Mutations at the interface of an antibody Fv with a Paenibacillaceae excinuclease

Target excinuclease sequence: MNTRYRITRNADGNHPDQVMSVDEYKSYFGTQPDFEYTKEYSFRSAETTMTIQGDFFLWHVGEATIPFRYYEGDLYVAVSHEIIFQKMIEIAEHFDAQYIEG

Starting Fv sequence: VH: EVQLVQSGAEVKKPGESLKISCKGSGYPFALYFIGWVRQMPGKGLEWMGIINLDTSNTRYSPSFQGQVTISADKSITTAYLQWSSLKASDTAMYYCARLDADTVFFYMDLWGQGTLVTVSS VL: DIVMTQTPLSSPVTLGQPASISCRSSQSLPEFFGKYALSWLQQRPGQPPRLLIYEDSNRFSGVPDRFSGSGAGTDFTLKISRVEAEDVGVYYCMQSEGGPTTFGGGTKVEIK

Computed backbone of the complex, before any changes:
């Protein structure tokens, strides 16, 4: 078991016609003032930056940034805090989707 | 099954080349980094470097820069650690571990079983 | 580089008694809503390391609740409430957020 969840409409693999496109997520998150879409995300320390490429919906909450990453139809998020878990549920409910570990 | 499976133990002589592997399965490989960790006999853990499996971008610990090559083949979900010329001091256990790239903080949630490398005359 | 200093080096413990392991970082580790960027690993004899605790206090999947982590800033603690025979091994703290990944020197837990 791990802390990563995915928001999916195809949890059992039998609903490929319900898989969401990145553009559908962009359309929703474009209406959300606390989210920012980007093609790259950087993890930074004082001395080191690791940059990754992908489709990221960055949730800005307080001074933190929480990446929700689109990958092959699903939206992935690492949940280490209750506030992130509740946001994940909110997004899953909006899309009438399930959230599952992994 | 979610796992990292490393190549088998190696017995080599100084000056020989070596490439060991770490194959990931059961998870979306491109969403993670692979890191390499050395453990010399009876000693603690030493960070060697990290690779982004999607882009092949690498970062080395200063102690290992120029001493090893880290690479990957995304098509077979495999990362590699390579020496062009082994030394007796390279005798150690070598682990791969995955790091979650999309979390708030990095941590190593999955480890390979290790590859013992013995370099002796 | 952030230096991670563990104490004690060795912790012989009577079966069923508690153990406590300390880790000090050379500078303050990043935090998110009260959780610090500090992990604990367990390495049983002859086995690879495994993740026990992430973000200073979150137990990883499958880790028994007798393991707990706490701490803040530069000072972190791993506790085992009642040591069992399977807990024998070396415990490492680690961080990956301040420059290159660094590990503590390890604490050996053994049954006396």
């Amino acid at each position: 078991m791990n802390t990563r969840y995915r928001i999916t409409r195809n949890a059992d693999g039998n609903h490929p016609d319900q898989v969401m496109s990145v553009d559908e997520y962009k359309s929703y998150f474009g209406t959300q003032p606390d989210f920012e879409y980007t093609k790259e995300y950087s993890f930074r320390s004082a001395e080191t930056t690791m940059t990754i490429q992908g489709d990221f919906f960055l949730w800005h909450v307080g001074e933190a940034t929480i990446p929700f990453r689109y990958y092959e139809g699903d939206l992935y998020v690492a949940v280490s805090h209750e506030i992130i878990f509740q946001k994940m549920i909110e997004i899953a409910e909006h899309f009438d989707a399930q959230y599952i570990e992994g | 099954e979610v796992q990292l499976v490393q190549s088998g133990a190696e017995v080599k002589k100084p000056g020989e080349s070596l490439k060991i592997s770490c194959k990931g399965s059961g998870y979306p490989f491109a969403l993670y980094f692979i890191g390499w960790v050395r453990q010399m006999p009876g000693k603690g853990l030493e960070w060697m470097g990290i690779i982004n499996l999607d882009t092949s971008n690498t970062r080395y610990s200063p102690s290992f820069q120029g001493q090893v090559t880290i690479s990957a083949d995304k098509s077979i979900t495999t990362a590699y650690l390579q020496w062009s010329s082994l030394k007796a001091s390279d005798t150690a256990m070598y682990y791969c571990a995955r790091l979650d790239a999309d979390t708030v903080f990095f941590y190593m949630d999955l480890w390979g079983q290790g590859t013992l490398v013995t370099v002796s005359s | 580089d952030i230096v991670m200093t563990q104490t004690p080096l060795s912790s012989p413990v009577t079966l069923g008694q508690p153990a406590s392991i300390s880790c000090r970082s050379s500078q303050s580790l990043p935090e998110f809503f009260g959780k610090y960027a500090l992990s604990w690993l367990q390495q049983r004899p002859g086995q690879p390391p495994r993740l026990l605790i992430y973000e200073d206090s979150n137990r990883f999947s499958g880790v028994p609740d007798r393991f707990s982590g706490s701490g803040a800033g530069t000072d972190f603690t791993l506790k085992i409430s009642r040591v069992e025979a399977e807990d024998v091994g070396v415990y490492y703290c680690m961080q990956s957020e301040g420059g290159p990944t660094t590990f503590g020197g390890g604490t050996k837990v053994e049954i006396k």

The site consisted mainly of strands and loops. In the starting model, target Arg4 and Arg69 formed salt bridges with CDR-H3, Tyr71 and Tyr76 lay against CDR-H1, and Phe43, Met50 and Ile52 offered VH a nonpolar surface. VL Phe32 and VL Phe33 covered a second patch around target Ile66, Ile83 and Ile84.

Binder residues are labelled VH or VL and numbered sequentially along each chain; unlabelled residues belong to the target. All structures and binding effects were computed, and none was measured. Each design was built on the best one so far, called the template.

The first design combined VH D100Y and T103M, and the predicted effect was detrimental. In the template, VH Asp100 paired with Arg4 and VH Thr103 rested on Ala78. The variant could not be placed reliably, but tyrosine lacks the charge for that salt bridge, a plausible cost.

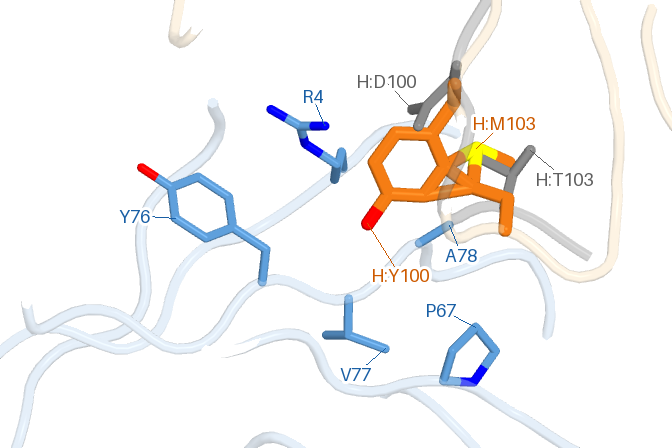
VH D100Y and T103M near target Arg4 and Ala78, with old side chains gray, new ones orange and target residues blue. The close-ups each come from a single predicted structure, whose polar contacts are dashed; the text follows the consensus of the predictions, so the two can differ.

Next to the template, the design with VH N52Q and R59Y plus VL F33I and F60L was predicted to bind about equally well. The pose shifted, and VH Gln52 and VH Tyr59 hydrogen-bonded to the backbone of Gln53 and Thr51, respectively. The bond from VH Arg59 to Thr49 disappeared, as did VL contacts with Val61 and Asn2. Gains and losses may have cancelled, and the template was retained.

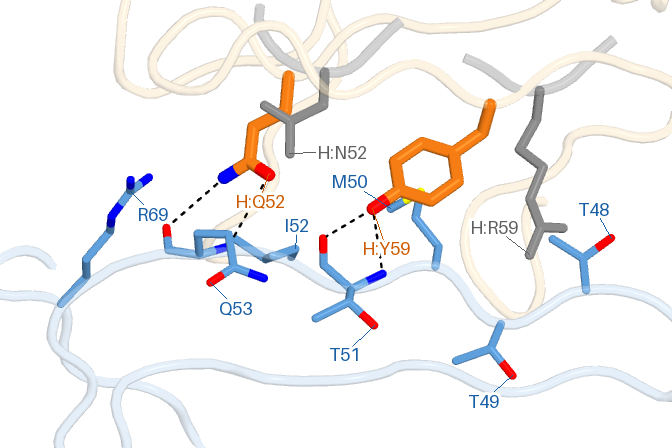
VH R59Y and N52Q beside target Thr49, Met50, Thr51, Ile52 and Gln53.

What VH Y32D and VL E97L did was reduce predicted binding. VH Tyr32 had hydrogen-bonded to Arg4, whereas VL Glu97 had only grazed Ser45. The shorter aspartate may not have reached Arg4, although no dependable pose was available to show this.

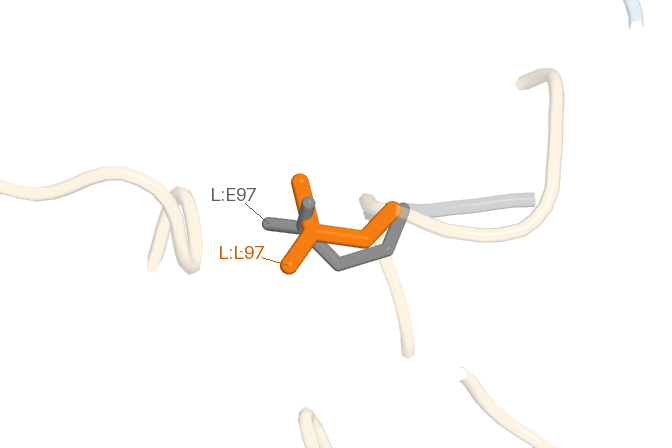
VL E97L, laid onto the template pose.

Against the target, VL Y54T with N58D made for a worse predicted binder. VL Tyr54 had lain against Thr3, and VL Asn58 had brushed Ser80. Threonine could have left a gap where the ring had been, but the new contacts were uncertain.

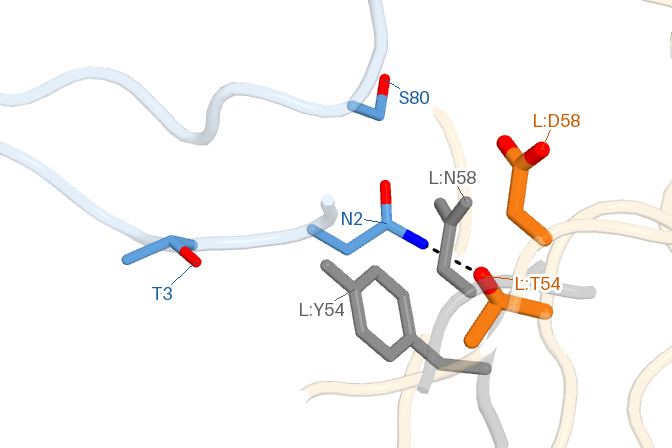
VL Y54T and N58D with target Asn2, Thr3 and Ser80.

With VH D100E, A101E and Y107G plus VL F32I, the Fv was predicted to rank below the template. The original residues had engaged Arg4, Ile52, Thr3 and the Ile66 patch, respectively. A charge beside nonpolar Ile52 and the removal of two aromatic rings were possible liabilities, though the variant gave no reliable pose.

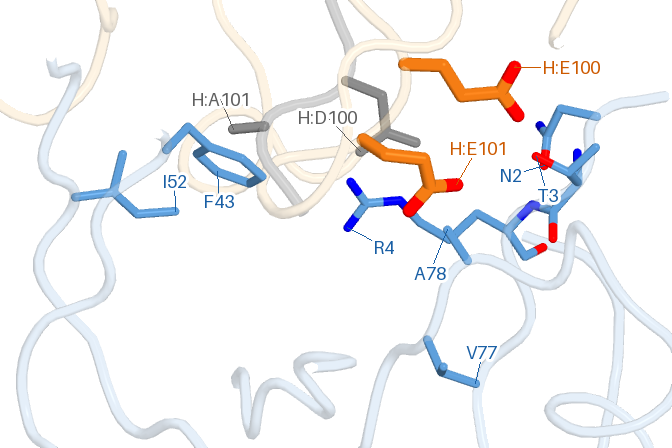
VH A101E and D100E, laid onto the template pose near target Arg4, Phe43 and Ile52.

For VH L31Y, I50M and V104H with VL F60W, the computed effect was detrimental. VH Leu31 had nestled among Arg4, Arg69, Tyr71 and Tyr76, while the other three had touched target Met50, Ile66 (lightly) and Asn2. Bulkier side chains may have crowded the interface, but their placement was unresolved. The starting design remained the template.

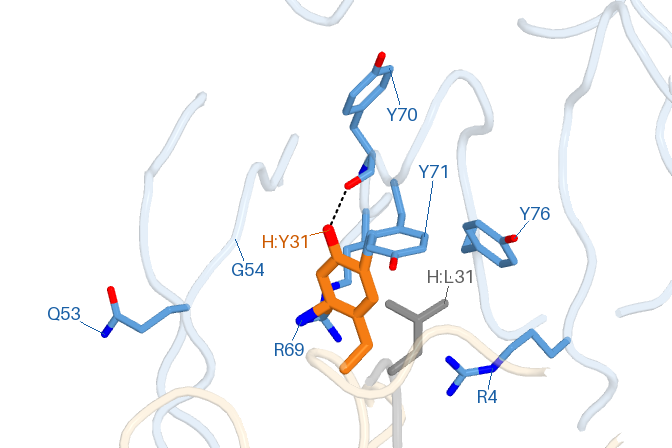
VH L31Y among target Arg4, Arg69, Tyr71 and Tyr76.

Compared with the template, the VH P28K and D102L design was predicted to bind better. VH Lys28 exchanged proline's contacts with Tyr71 and Tyr76 for a salt bridge to Glu72. VH Leu102 gave up salt bridges to Arg4 and Arg69 but still lay against both, and also reached Pro67 and Tyr76. This suggested that the pocket suited a nonpolar group despite its arginines, although neither mutation was tested alone. The design became the template.

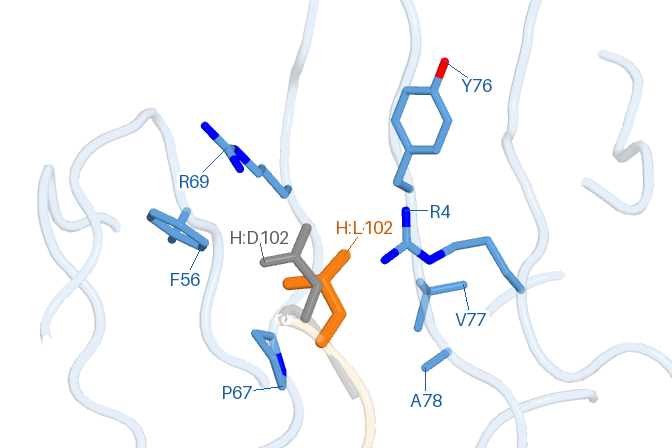
VH D102L among target Arg4, Pro67, Arg69 and Tyr76.

The effect of VH F33W and N52I was to leave predicted binding essentially as it was. Both positions lost contact with target Ile52. VH Trp33 kept Met50 and added Phe43, while VH Ile52 moved onto Met50. Nonpolar contact appeared merely to be redistributed, and neither mutation was kept.

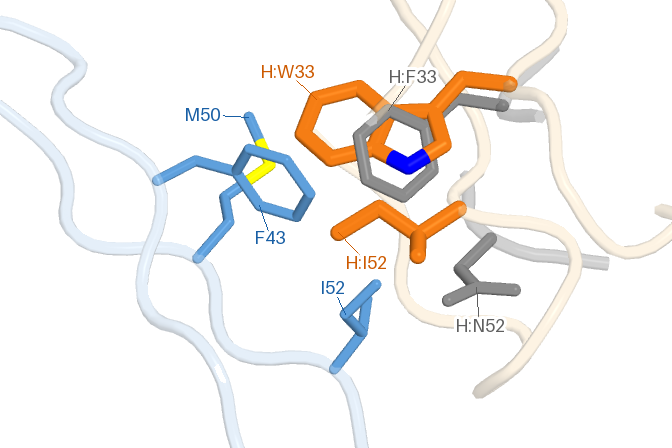
VH F33W and N52I with target Phe43, Met50 and Ile52.

Together, VH Y32L, T58F, R59G and D100G made for a far worse predicted binder. VH Tyr32 and VH Asp100 had both engaged Arg4, VH Arg59 had held Thr49 and Met50, and VH Thr58 had been peripheral. No trustworthy pose emerged, but the glycines removed side chains that had supplied a hydrogen bond and a salt bridge, and may also have loosened the loops.

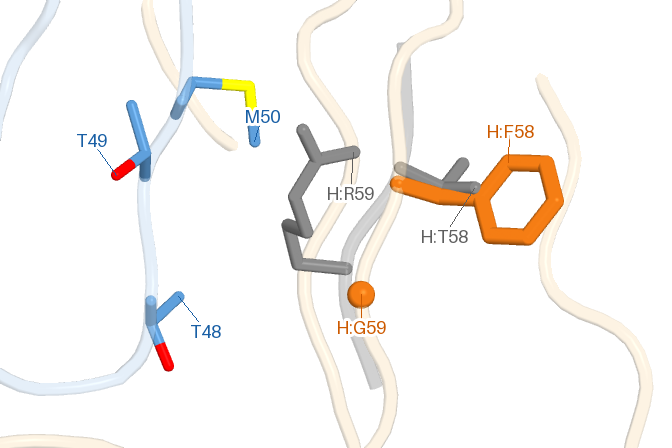
VH R59G and T58F, laid onto the template pose beside target Thr48, Thr49 and Met50.

With VH D54E and N57D, the Fv ranked above the template in predicted binding. VH Asp54 had lacked a stable partner, whereas glutamate, one methylene longer, formed a salt bridge with Arg69. VH Asp57 lost asparagine's hydrogen bond to the Thr51 backbone. The new bridge was the likelier source of the gain, since it restored a charge partner that Arg69 had lost with VH D102L. Both mutations were carried forward.

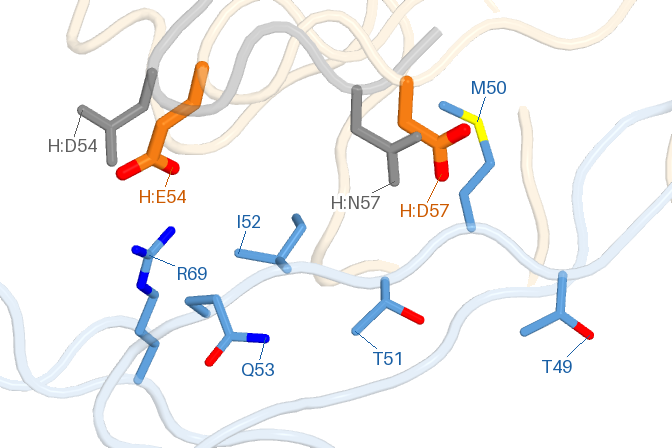
VH N57D and D54E with target Met50, Thr51 and Arg69.

VH A101P was evaluated alone, and the predicted effect was beneficial. In the template, alanine had touched Phe43; proline touched both Phe43 and Ile52. VL Gly99 also gained a backbone hydrogen bond to Ser45, although CDR-H1 lost some contacts. The proline ring probably filled the nonpolar surface better and may have stiffened CDR-H3. It was added to the template.

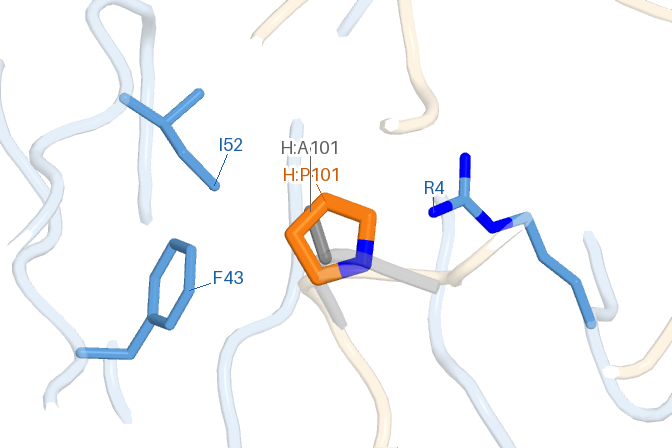
VH A101P with target Arg4, Phe43 and Ile52.

Relative to the template, the design with VH T55Q and F106L plus VL F60A and G98S was expected to bind better. VH Gln55 reached Ile52 and Gln53, where threonine had made no lasting contact, and VH Leu106 preserved the contact with Phe43. Neither new VL residue engaged the target steadily, so a contact with Met1 was lost, and elsewhere the salt bridge from VH Lys28 to Glu72 disappeared. Glutamine's reach may have helped, but its contribution was not isolated. All four mutations entered the template.

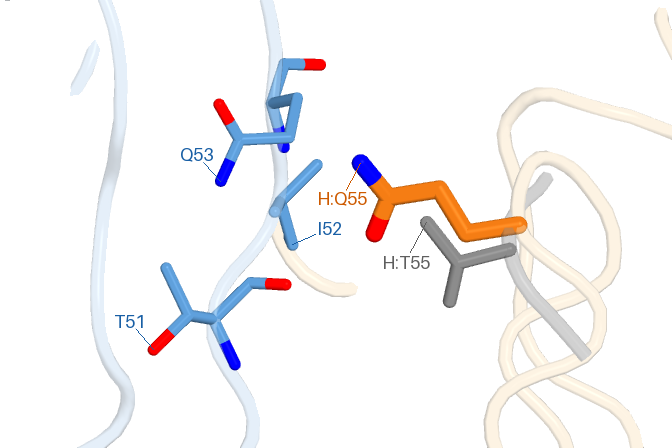
VH T55Q beside target Thr51, Ile52 and Gln53.

What VH D100E and VL E97D did was weaken predicted binding. VH Glu100 kept the salt bridge to Arg4 and added contact with Ala78, while VL Asp97 lost only a glancing contact with Arg44. These contacts did not explain the decline, and the template stood.

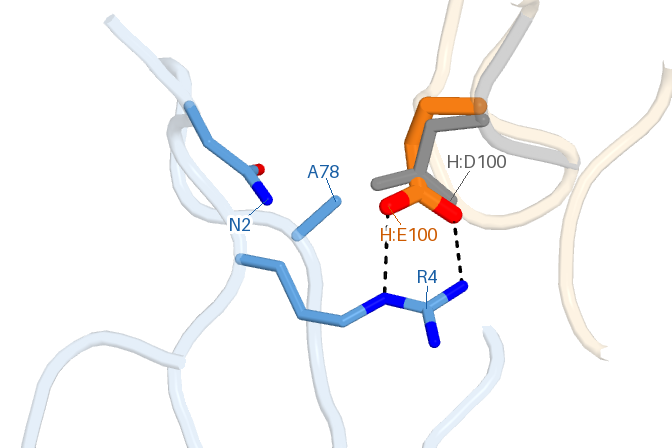
VH D100E with target Asn2, Arg4 and Ala78.

Against the target, VH D100E, V104I, Y107V and M108L yielded a worse predicted binder. VH Glu100 again met Arg4 and Ala78, VH Ile104 firmed up contacts with Ile66 and Ile84, and the other two positions had no stable partner before or after. The recurrence of VH D100E hinted that the longer acid fitted poorly even with its salt bridge intact.

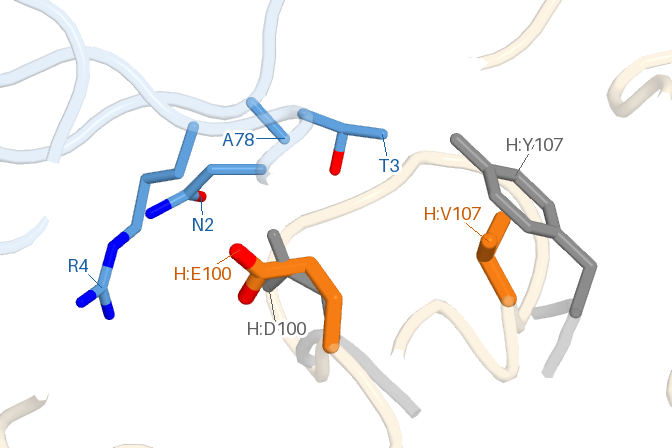
VH D100E and Y107V with target Asn2, Thr3, Arg4 and Ala78.

With VH D100I and VL A60G, the Fv was predicted to rank far below the template. VH Ile100 only skimmed Arg4, and the salt bridge was gone. Its neighbors also changed partners: VH Pro101 left Phe43, and VH Leu102 traded Arg4 and Tyr76 for Tyr41 and Phe56. VL Gly60 merely brushed Met1, so loss of the acid anchoring CDR-H3 was the likelier cause.

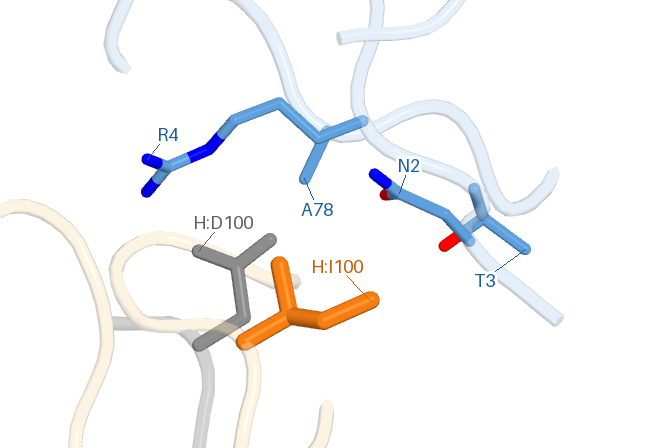
VH D100I with target Asn2, Thr3, Arg4 and Ala78.

The best design overall carried VH P28K, D54E, T55Q, N57D, A101P, D102L and F106L with VL F60A and G98S. It was predicted to bind far better than the starting Fv, and its interface was modelled with confidence.

Final Fv sequence: VH: EVQLVQSGAEVKKPGESLKISCKGSGYKFALYFIGWVRQMPGKGLEWMGIINLEQSDTRYSPSFQGQVTISADKSITTAYLQWSSLKASDTAMYYCARLDPLTVFLYMDLWGQGTLVTVSS VL: DIVMTQTPLSSPVTLGQPASISCRSSQSLPEFFGKYALSWLQQRPGQPPRLLIYEDSNRASGVPDRFSGSGAGTDFTLKISRVEAEDVGVYYCMQSESGPTTFGGGTKVEIK

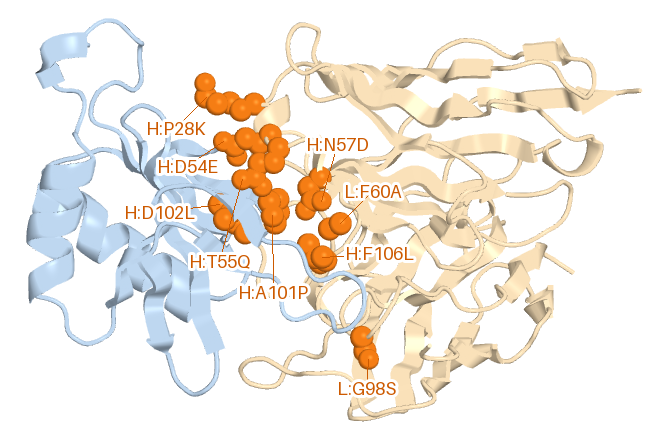
The final complex, with the target pale blue, the binder pale orange and side chains that differ from the start as orange spheres.

Overall, the predictions favored an acidic partner for each of two target arginines: VH Asp100 for Arg4 and VH Glu54 for Arg69. Nearby they favored nonpolar side chains, with VH Pro101 on Phe43 and Ile52 and VH Leu102 against Pro67 and Tyr76, as well as a longer polar residue, VH Gln55, beside Ile52 and Gln53. VH Leu31, VH Tyr32, VH Phe33, VH Arg59 and the two CDR-L1 phenylalanines supplied much of the remaining interface. Only the proline was tested alone, so the other preferences were inferred from combinations.

The clearest change to avoid was replacement of VH Asp100, since every design that altered it, even to glutamate, had weaker predicted binding. The predictions also disfavored combinations that removed the aromatic ring of VH Tyr32, VL Phe32 or VL Tyr54, enlarged VH Leu31, or put a charge at VH position 101.